# Reading an antibody interface with FlhE

The starting design is an antibody Fv that sits across several strands and adjoining loops of the Brenneria flagellar protein FlhE.

Target sequence: MRKRFSGLDQYLHLPREVMALFLLFPVCGVQAEERSGSWSDEGKQWVLNQRGRPAVSPLFSVSEKLPQSARVTTVYWQYKLTRKALPSGLKVMLCTTIRCMDLRGGKGISQAFTGDWAGHDFYFSFSLPGKGAIKPPIRVLDSQLIVNYQY

Starting design: VH: QVQLVQSGAEVKKPGASVKVSCKASGYTFTDYAIHWVRQAPGQGLEWMGRIDLEDDEIKYAPRLQDRVTMTRDTSTSTVYMELSSLRSEDTAVYYCARDYFDLRPLPGQFEYWGQGTTVTVSS VL: DVVMTQSPLSLPVTLGQPASISCKSSQSLLLIKGKYLLNWFQQRPGQSPRRLIYKASNRDSGVPDRFSGSGSGTDFTLKISRVEAEDVGVYYCMQNNYLTVTFGQGTRLEIK

The two are predicted to dock like this:
Amino acid sequence: MRKRFSGLDQYLHLPREVMALFLLFPVCGVQAEERSGSWSDEGKQWVLNQRGRPAVSPLFSVSEKLPQSARVTTVYWQYKLTRKALPSGLKVMLCTTIRCMDLRGGKGISQAFTGDWAGHDFYFSFSLPGKGAIKPPIRVLDSQLIVNYQY
Amino acid sequence: QVQLVQSGAEVKKPGASVKVSCKASGYTFTDYAIHWVRQAPGQGLEWMGRIDLEDDEIKYAPRLQDRVTMTRDTSTSTVYMELSSLRSEDTAVYYCARDYFDLRPLPGQFEYWGQGTTVTVSS
Amino acid sequence: DVVMTQSPLSLPVTLGQPASISCKSSQSLLLIKGKYLLNWFQQRPGQSPRRLIYKASNRDSGVPDRFSGSGSGTDFTLKISRVEAEDVGVYYCMQNNYLTVTFGQGTRLEIK
């Protein structure tokens, strides 16, 4: 009857008090209420007039100071050129001092900057391969950036 | 004034392909995107993908990307959606819808829809 | 990917009474302060979907003012202040961030 004494050892991991102790260990996950915000900038214009030499936009900047805890969630971007179709071989990047991302098409959404400080300045960089002048020059007539963040 | 007129109903066998057209009128064709959305009988709406006619950027829904192809003919203001390797589960009404995605407060997302094209896949 | 969840999926309503449909997204739909990439559509029996509300709260031209949209972040609501017989149909919320498009499951509104 008591030959199952080794079964007592099998029940060493059984006490509810031990399970409750594991459940009572707080995960340090008491979060302050997350708040969200956004900033936008628009209307920058610039010209790509030479192959092999990037054309860099004016800076897109937040107008107010942001706390260091403000972290990017998503970035919406768009630009329009004097041409309807994007030129073959055009390389477009959206950048901060920390990183750049390659862009496809004339508008989109990016999570490439997620977690970066939301107060960084952004800029576009346009380039076409080769050498020589671009005739007629390619103008960026319209541009918009929206930076969403949480803190 | 804006219209999206789709091609007529189709009956197909499993393993075939179907190509549905969406002809646009009443606006500048190349300023917008066209999305494709389908609806199986008694079911909800399922996004299939889009073609942006301003820059030819195409995005397919991941579930369909191996079987769907979107093309355009600018001279006729027409977008095409082709779905290959048809299955009975592809029986649905297929819609095109116009999208204008802009960060400014202008309206434009899915404001105009085609009339729908019924595709029936049966043995 | 962004998941859109509607409730209720079936909504019987007495004529002239209010109706409310909830839509929750798995991610924030914030475009910019006060504006969200959330749309509402009505699909009457046998018809194509019709947009009612864009950017969460903006009523389309020709949509009666008894329809209103509200919400922020991940939680959105479509309200009909007094249901009329012509409101019978299925209602869908939709997110469109230009990268992907996702619909809710639909809410079937019926007059009881």
């Amino acid at each position: 009857m008591r030959k199952r004494f080794s079964g007592l050892d099998q029940y060493l991991h059984l006490p509810r008090e031990v399970m409750a102790l594991f459940l009572l260990f707080p995960v340090c996950g008491v979060q302050a209420e997350e708040r969200s915000g956004s900033w936008s900038d628009e209307g920058k214009q610039w010209v790509l007039n030479q192959r092999g030499r990037p054309a860099v936009s004016p800076l897109f900047s937040v107008s107010e100071k942001l706390p260091q805890s403000a972290r990017v969630t998503t970035v919406y971007w768009q630009y329009k050129l004097t041409r309807k179709a994007l030129p073959s071989g055009l390389k477009v990047m959206l950048c901060t001092t920390i990183r750049c991302m390659d862009l496809r098409g004339g508008k989109g959404i990016s999570q490439a900057f997620t977690g970066d400080w939301a107060g960084h300045d952004f800029y576009f960089s346009f380039s076409l391969p080769g050498k020589g002048a671009i005739k007629p020059p390619i103008r960026v007539l319209d541009s918009q950036l929206i930076v969403n963040y949480q803190y | 004034q804006v219209q999206l007129v789709q091609s007529g109903a189709e009956v197909k066998k499993p393993g075939a392909s179907v190509k549905v057209s969406c002809k646009a009128s009443g606006y500048t064709f190349t300023d917008y995107a066209i999305h494709w959305v389908r609806q199986a009988p008694g079911q909800g709406l399922e996004w299939m993908g889009r073609i942006d006619l301003e820059d030819d950027e195409i995005k397919y829904a991941p579930r369909l990307q191996d079987r769907v192809t979107m093309t355009r003919d600018t001279s006729t203001s027409t977008v095409y959606m082709e779905l290959s390797s048809l299955r009975s589960e592809d029986t649905a009404v297929y819609y095109c819808a116009r999208d204008y995605f802009d960060l400014r407060p202008l309206p434009g997302q899915f404001e105009y829809w085609g009339q729908g094209t019924t595709v029936t896949v049966s043995s | 990917d962004v998941v859109m969840t509607q409730s209720p999926l079936s909504l019987p309503v007495t004529l002239g009474q209010p109706a409310s449909i909830s839509c929750k997204s798995s991610q924030s739909l914030l475009l910019i302060k006060g504006k969200y990439l959330l749309n509402w559509f009505q699909q009457r029996p046998g018809q194509s979907p019709r947009r009612l509300i864009y950017k969460a709260s903006n009523r389309d031209s020709g949509v009666p003012d008894r329809f209103s949209g509200s919400g922020s972040g991940t939680d959105f609501t479509l309200k009909i202040s007094r249901v009329e017989a012509e409101d019978v149909g299925v209602y869908y919320c939709m997110q469109n961030n230009y990268l992907t498009v996702t619909f809710g499951q639909g809410t079937r509104l019926e007059i009881k």

Binder residues are marked HC (heavy chain) or LC (light chain) and numbered sequentially along each chain; unmarked residues belong to FlhE. HC Phe101 and HC Leu103 in CDR-H3 rest on the strands around Tyr76, with CDR-L1 alongside. The acidic CDR-H2 faces Arg104 and Lys107, while CDR-L3 covers Ile109.

All structures and effects on binding are computed, not measured. Each candidate is built from and compared with the template, the best design so far.

## HC Asp52 to Gly

Q: This CDR-H2 aspartate only grazes Lys107. Can its side chain go?

A: The swap is predicted to be damaging. No reliable pose emerges, but glycine may make the loop too flexible.

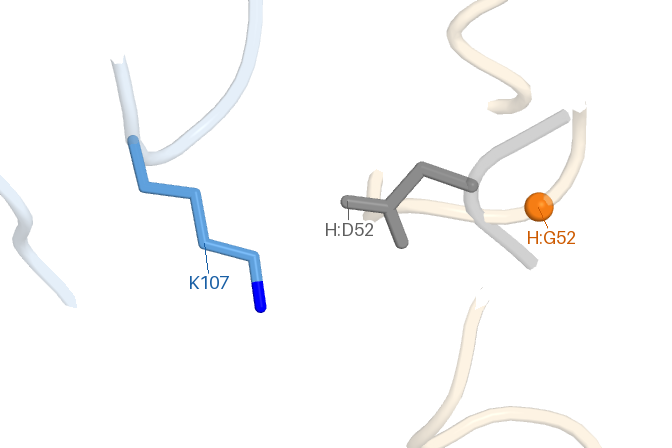
HC Asp52 (gray) to Gly (orange), overlaid on the template's pose beside target Lys107 (blue). Dashes in these pictures mark polar contacts in a single prediction; some don't hold up in repeat predictions, and the text doesn't count them.

## HC Glu57 to Asp, LC Asn97 to Tyr, LC Leu99 to Val

Q: HC Glu57 in CDR-H2 forms a salt bridge with Arg104, and both CDR-L3 residues touch Ile109. What does changing all three do?

A: The candidate ranks far lower. Its placement is uncertain, and no single swap can be blamed.

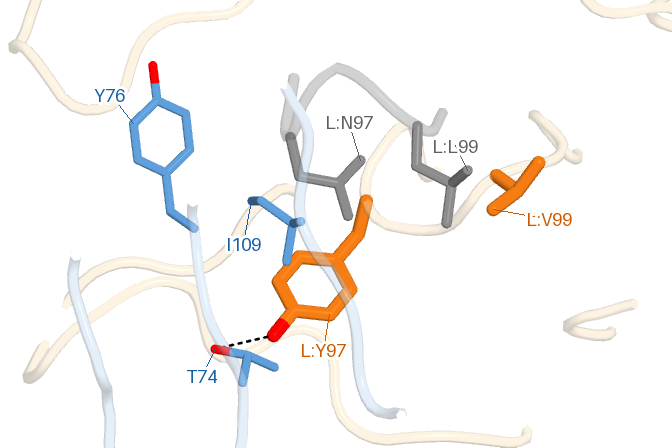
LC Asn97 to Tyr and LC Leu99 to Val, with target Thr74, Tyr76 and Ile109.

## HC Glu57 to Tyr

Q: How does an aromatic ring fare in place of the acid paired with Arg104?

A: It comes out behind in the prediction, without a dependable pose. Losing negative charge opposite arginine is a plausible cause.

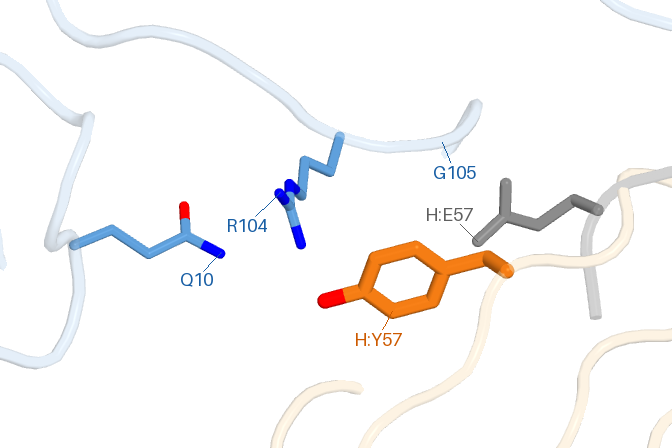
HC Glu57 to Tyr, with target Gln10, Arg104 and Gly105.

## HC Tyr100 to Ser, LC Leu31 to Asn, LC Leu99 to Ile

Q: HC Tyr100 hydrogen-bonds to Lys80, LC Leu31 lies against Tyr76 and Ile146, and LC Leu99 meets Ile109. How do their replacements compare?

A: Together they are predicted to be harmful. The pose is unresolved; polar asparagine may suit the hydrophobic patch poorly, but its effect is not isolated.

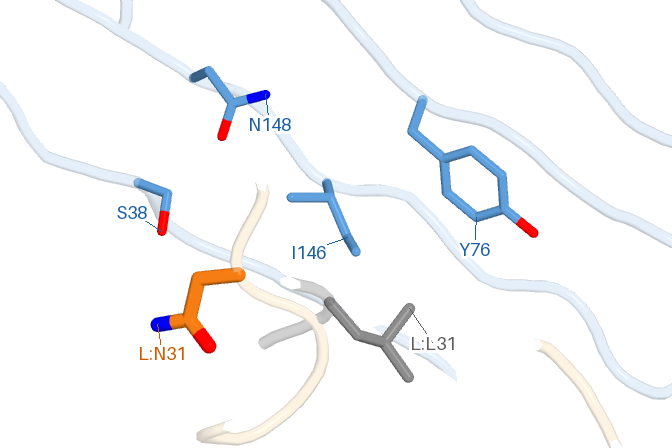
LC Leu31 to Asn, with target Tyr76, Ile146 and Asn148.

## LC Lys33 to Asn

Q: This CDR-L1 lysine hydrogen-bonds to Ser38 through its own backbone. Does the side chain matter?

A: Asparagine ranks lower and gives no trustworthy pose. The contacts do not explain this, since asparagine has the same backbone.

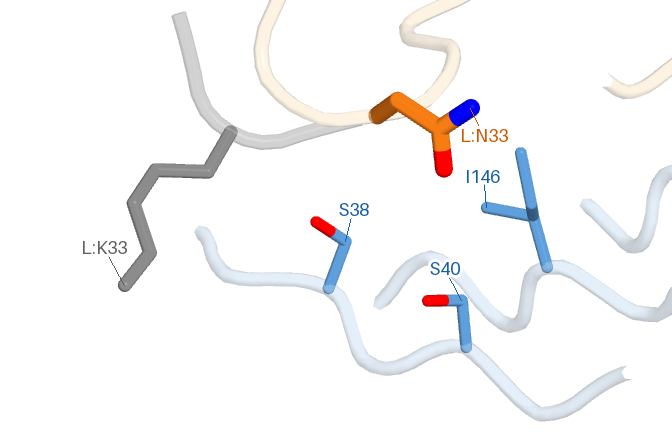
LC Lys33 to Asn, overlaid on the template's pose with target Ser38, Ser40 and Ile146.

## HC Asp55 to Tyr

Q: This CDR-H2 aspartate touches Leu86 and Gly105 and hydrogen-bonds to the Gly106 backbone. What happens with a larger residue?

A: The candidate comes out far ahead in the prediction and becomes the template. Tyrosine hydrogen-bonds to the backbones of Tyr79 and Leu81 while resting against Leu86, Gly105 and Gly106. The pose shifts, breaking the salt bridges from HC Glu54 to Lys107 and HC Glu57 to Arg104. The ring's broad surface and far-reaching hydroxyl probably outweigh those losses.

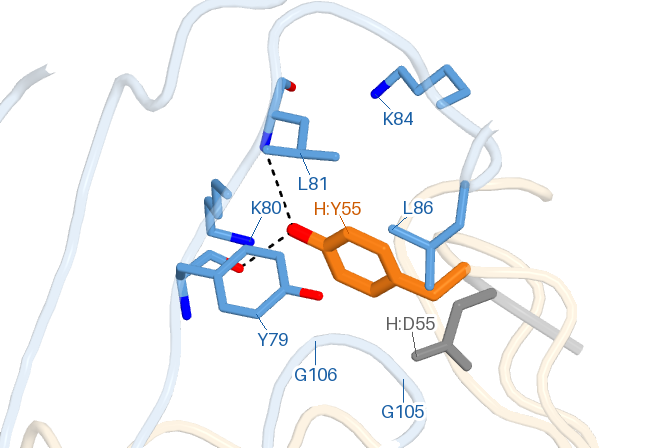
HC Asp55 to Tyr, with target Tyr79, Leu81, Leu86, Gly105 and Gly106.

## HC Gln109 to Ser

Q: This CDR-H3 glutamine has no consistent contact with FlhE. What does shortening it do?

A: It is predicted to be very damaging, and the pose becomes uncertain. Target contacts offer no explanation; glutamine may support the loop's shape.

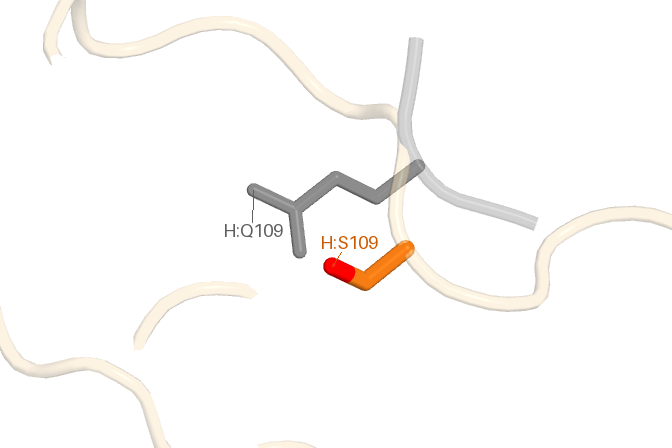
HC Gln109 to Ser, with no target residue close enough to show.

## LC Lys33 to Tyr

Q: The lysine now just brushes Ser38. How does a ring compare?

A: Tyrosine ranks far lower, with no settled pose. Given the asparagine result, lysine's charge or flexibility may matter more than its contacts suggest.

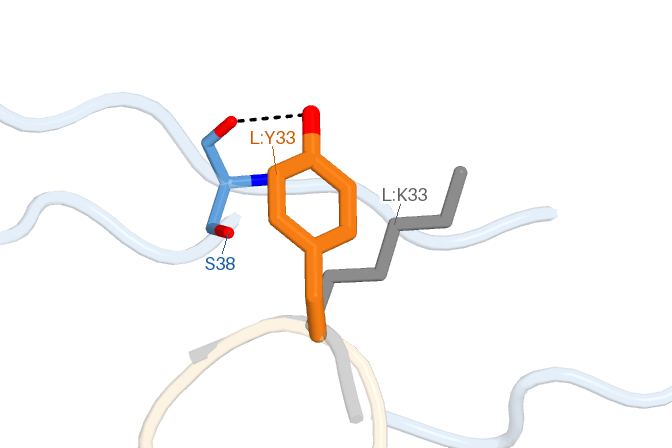
LC Lys33 to Tyr, with target Ser38.

## HC Glu57 to Asp, HC Arg104 to Phe, LC Leu31 to Phe

Q: HC Glu57 touches Gly105. HC Arg104 in CDR-H3 forms salt bridges with Glu42 and Asp142 and leans on Gln144. LC Leu31 contacts Tyr76 and Ile146, and its backbone bonds to Asn148. What follows from swapping all three?

A: The prediction puts this candidate far behind. In a shifted pose, HC Asp57 pairs with target Arg104, and HC Glu54 regains Lys107. However, HC Phe104 merely rests against Glu42 and Gln144, and LC Phe31 keeps only Ile146. Lost charge pairing and reduced packing could both contribute.

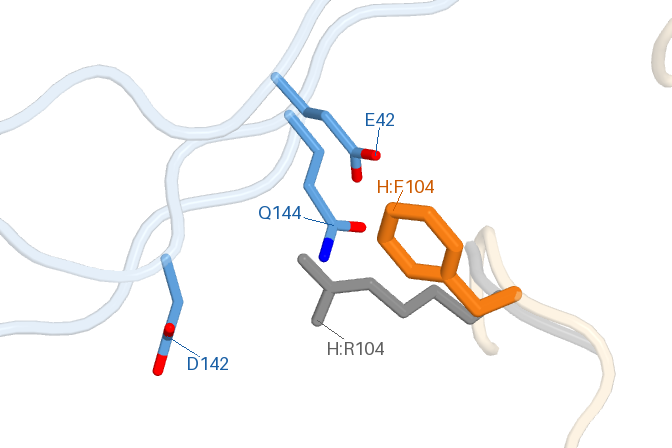
HC Arg104 to Phe, with target Glu42, Asp142 and Gln144.

## HC Glu57 to Met

Q: What if the glutamate beside Gly105 becomes hydrophobic?

A: Methionine is predicted to be very harmful. It lies against target Arg104, the pose moves, and LC Leu31 loses Ile146. An acid may suit this basic neighborhood even without a direct salt bridge.

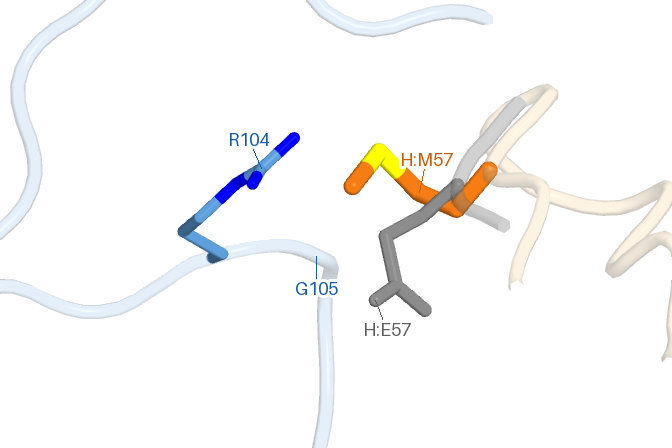
HC Glu57 to Met, with target Arg104 and Gly105.

## HC Arg104 to His

Q: Can histidine stand in for the arginine that engages Glu42, Asp142 and Gln144?

A: The candidate ranks far lower and cannot be placed reliably. Shorter and mostly neutral, histidine probably cannot bridge the acids.

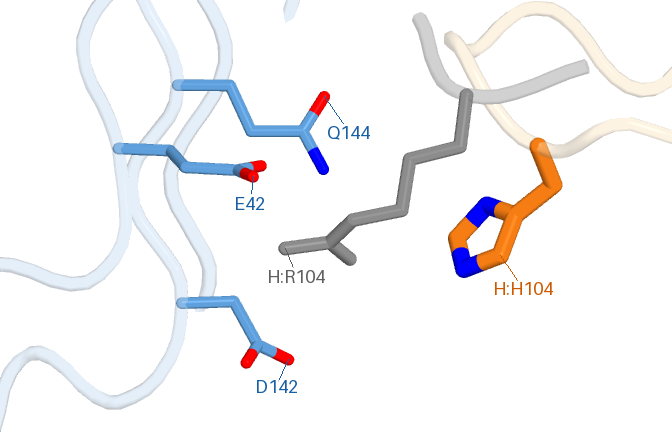
HC Arg104 to His, with target Glu42, Asp142 and Gln144.

## LC Asn97 to Ile

Q: This asparagine sits against hydrophobic Ile109. How does a nonpolar replacement fare?

A: It falls far behind in the prediction. Without a clear pose the cause is uncertain, though a branched side chain might distort CDR-L3.

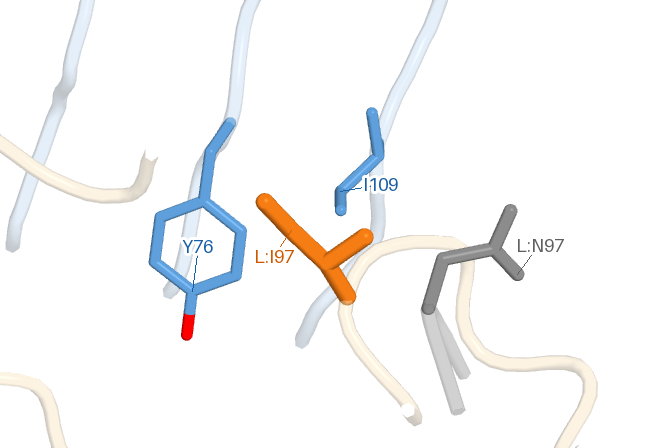
LC Asn97 to Ile, with target Tyr76 and Ile109.

## LC Ile32 to Tyr

Q: This CDR-L1 isoleucine contacts Ile146. What does tyrosine do here?

A: The swap is predicted to be advantageous and enters the template. Tyrosine keeps Ile146, spreads over Ser38, Trp39 and Ser40, and hydrogen-bonds to Ser40. Elsewhere, LC Gln27 bonds to Gln111, the LC Leu30 backbone bonds to Asn148, and HC Tyr55 reaches Lys84. Wider coverage of the strands likely explains the gain.

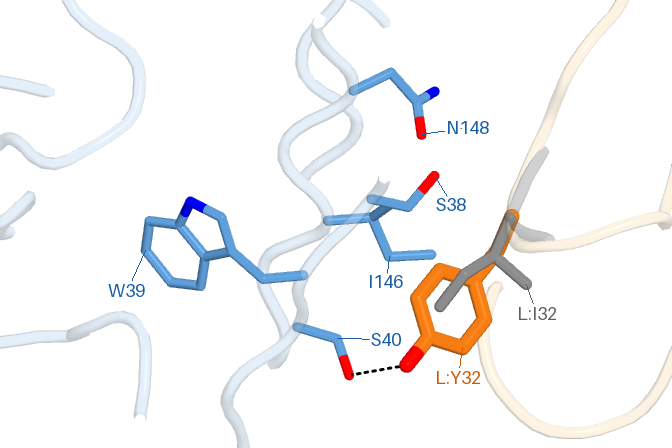
LC Ile32 to Tyr, with target Ser38, Trp39, Ser40 and Ile146.

## HC Asp102 to Ser

Q: This CDR-H3 aspartate hydrogen-bonds to Gln78. Will a small hydroxyl group serve?

A: Serine ranks lower. It only skims Gln78, probably being too short to hold the bond. HC Tyr55 also loses Lys84, though it gains a bond to the Tyr79 backbone.

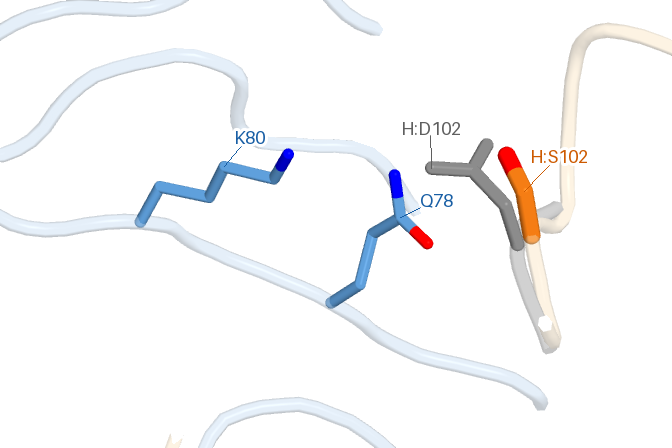
HC Asp102 to Ser, with target Gln78 and Lys80.

## HC Asp102 to Asn

Q: What if Gln78's partner keeps its size but loses its charge?

A: Asparagine is predicted to be harmful. It makes only faint contact with Gln78 and Gln144, while HC Tyr55 loses Lys84 and HC Glu57 loses its packing against target Arg104. Both replacements suggest that a carboxylate accepts this hydrogen bond better.

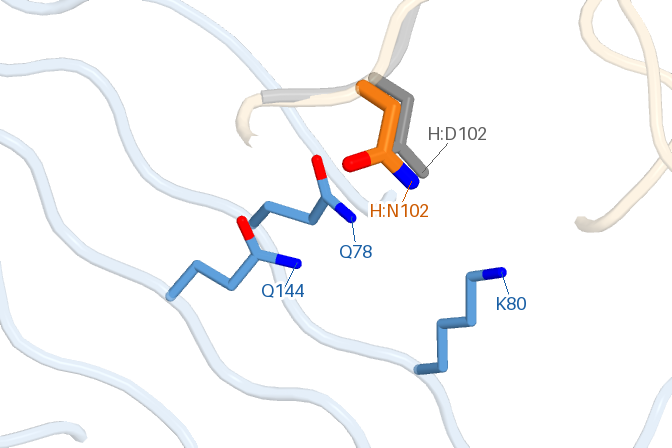
HC Asp102 to Asn, with target Gln78, Lys80 and Gln144.

## HC Glu57 to Asp, HC Pro105 to Tyr, LC Leu99 to Glu

Q: HC Glu57 rests against target Arg104 and Gly105, HC Pro105 in CDR-H3 has no lasting target contact, and LC Leu99 touches Ile109. How does this combination fare?

A: It ranks higher, and all three swaps join the template. HC Asp57 forms a salt bridge with target Arg104 and keeps Gly105. HC Tyr105 finds no regular partner, LC Glu99 scarcely reaches Ile109, and LC Leu30 loses a backbone bond to Tyr76. The salt bridge may help, but no swap can be credited alone, and HC Asp57 also appears in two much lower-ranked candidates.

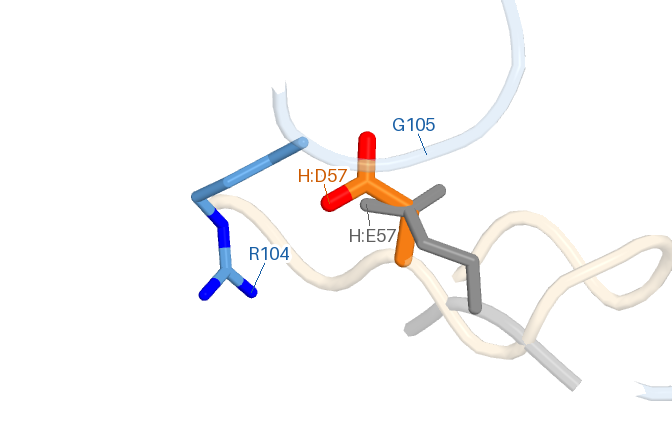
HC Glu57 to Asp, with target Arg104 and Gly105.

## HC Tyr55 to Thr

Q: This tyrosine bonds to the Leu81 backbone and contacts Lys84, Ala85, Leu86, Gly105 and Gly106. How does a smaller hydroxyl-bearing residue compare?

A: Threonine comes out behind in the prediction, so the template stays. Only a glancing contact with Leu86 remains, suggesting that the site needs the ring's reach.

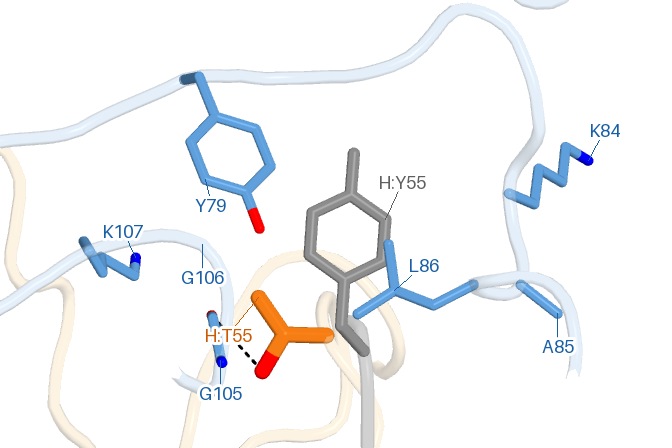
HC Tyr55 to Thr, with target Lys84, Ala85, Leu86, Gly105 and Gly106.

## What FlhE wants from a binder

The best design carries HC Tyr55, HC Asp57, HC Tyr105, LC Tyr32 and LC Glu99. It ranks far above the start, with a confidently predicted interface.

Final design: VH: QVQLVQSGAEVKKPGASVKVSCKASGYTFTDYAIHWVRQAPGQGLEWMGRIDLEYDDIKYAPRLQDRVTMTRDTSTSTVYMELSSLRSEDTAVYYCARDYFDLRYLPGQFEYWGQGTTVTVSS VL: DVVMTQSPLSLPVTLGQPASISCKSSQSLLLYKGKYLLNWFQQRPGQSPRRLIYKASNRDSGVPDRFSGSGSGTDFTLKISRVEAEDVGVYYCMQNNYETVTFGQGTRLEIK

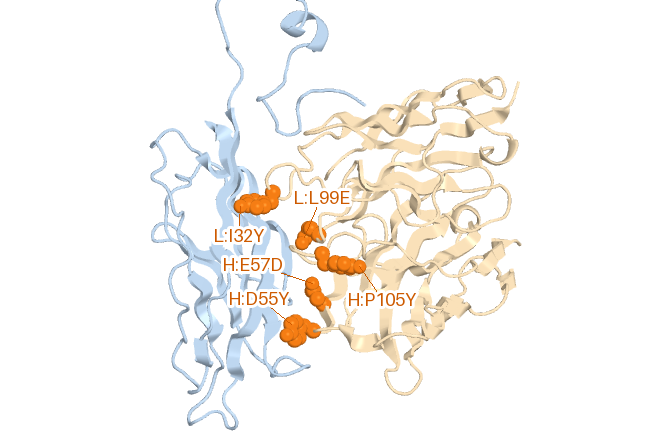
The final complex, with FlhE pale blue, the binder pale orange and side chains that differ from the start as orange spheres.

The predictions favor a hydrophobic center, with HC Phe101, HC Leu103, LC Leu31 and LC Leu37 gathered on the patch around Tyr76 and Ile146. Tyrosines extend it: HC Tyr55 reaches the loops around Leu86 and Gly105, and LC Tyr32 covers Ser38 to Ser40.

They also favor complementary charges, with HC Arg104 facing Glu42 and Asp142, HC Glu54 facing Lys80 and Lys107, and an acid at HC position 57 facing target Arg104.

They disfavor shrinking HC Tyr55 and the tested swaps that remove charge at HC positions 57, 102 and 104. HC Asp52, HC Gln109, LC Lys33 and LC Asn97 also appear best kept: limited contact with the target does not mean a position is free to change.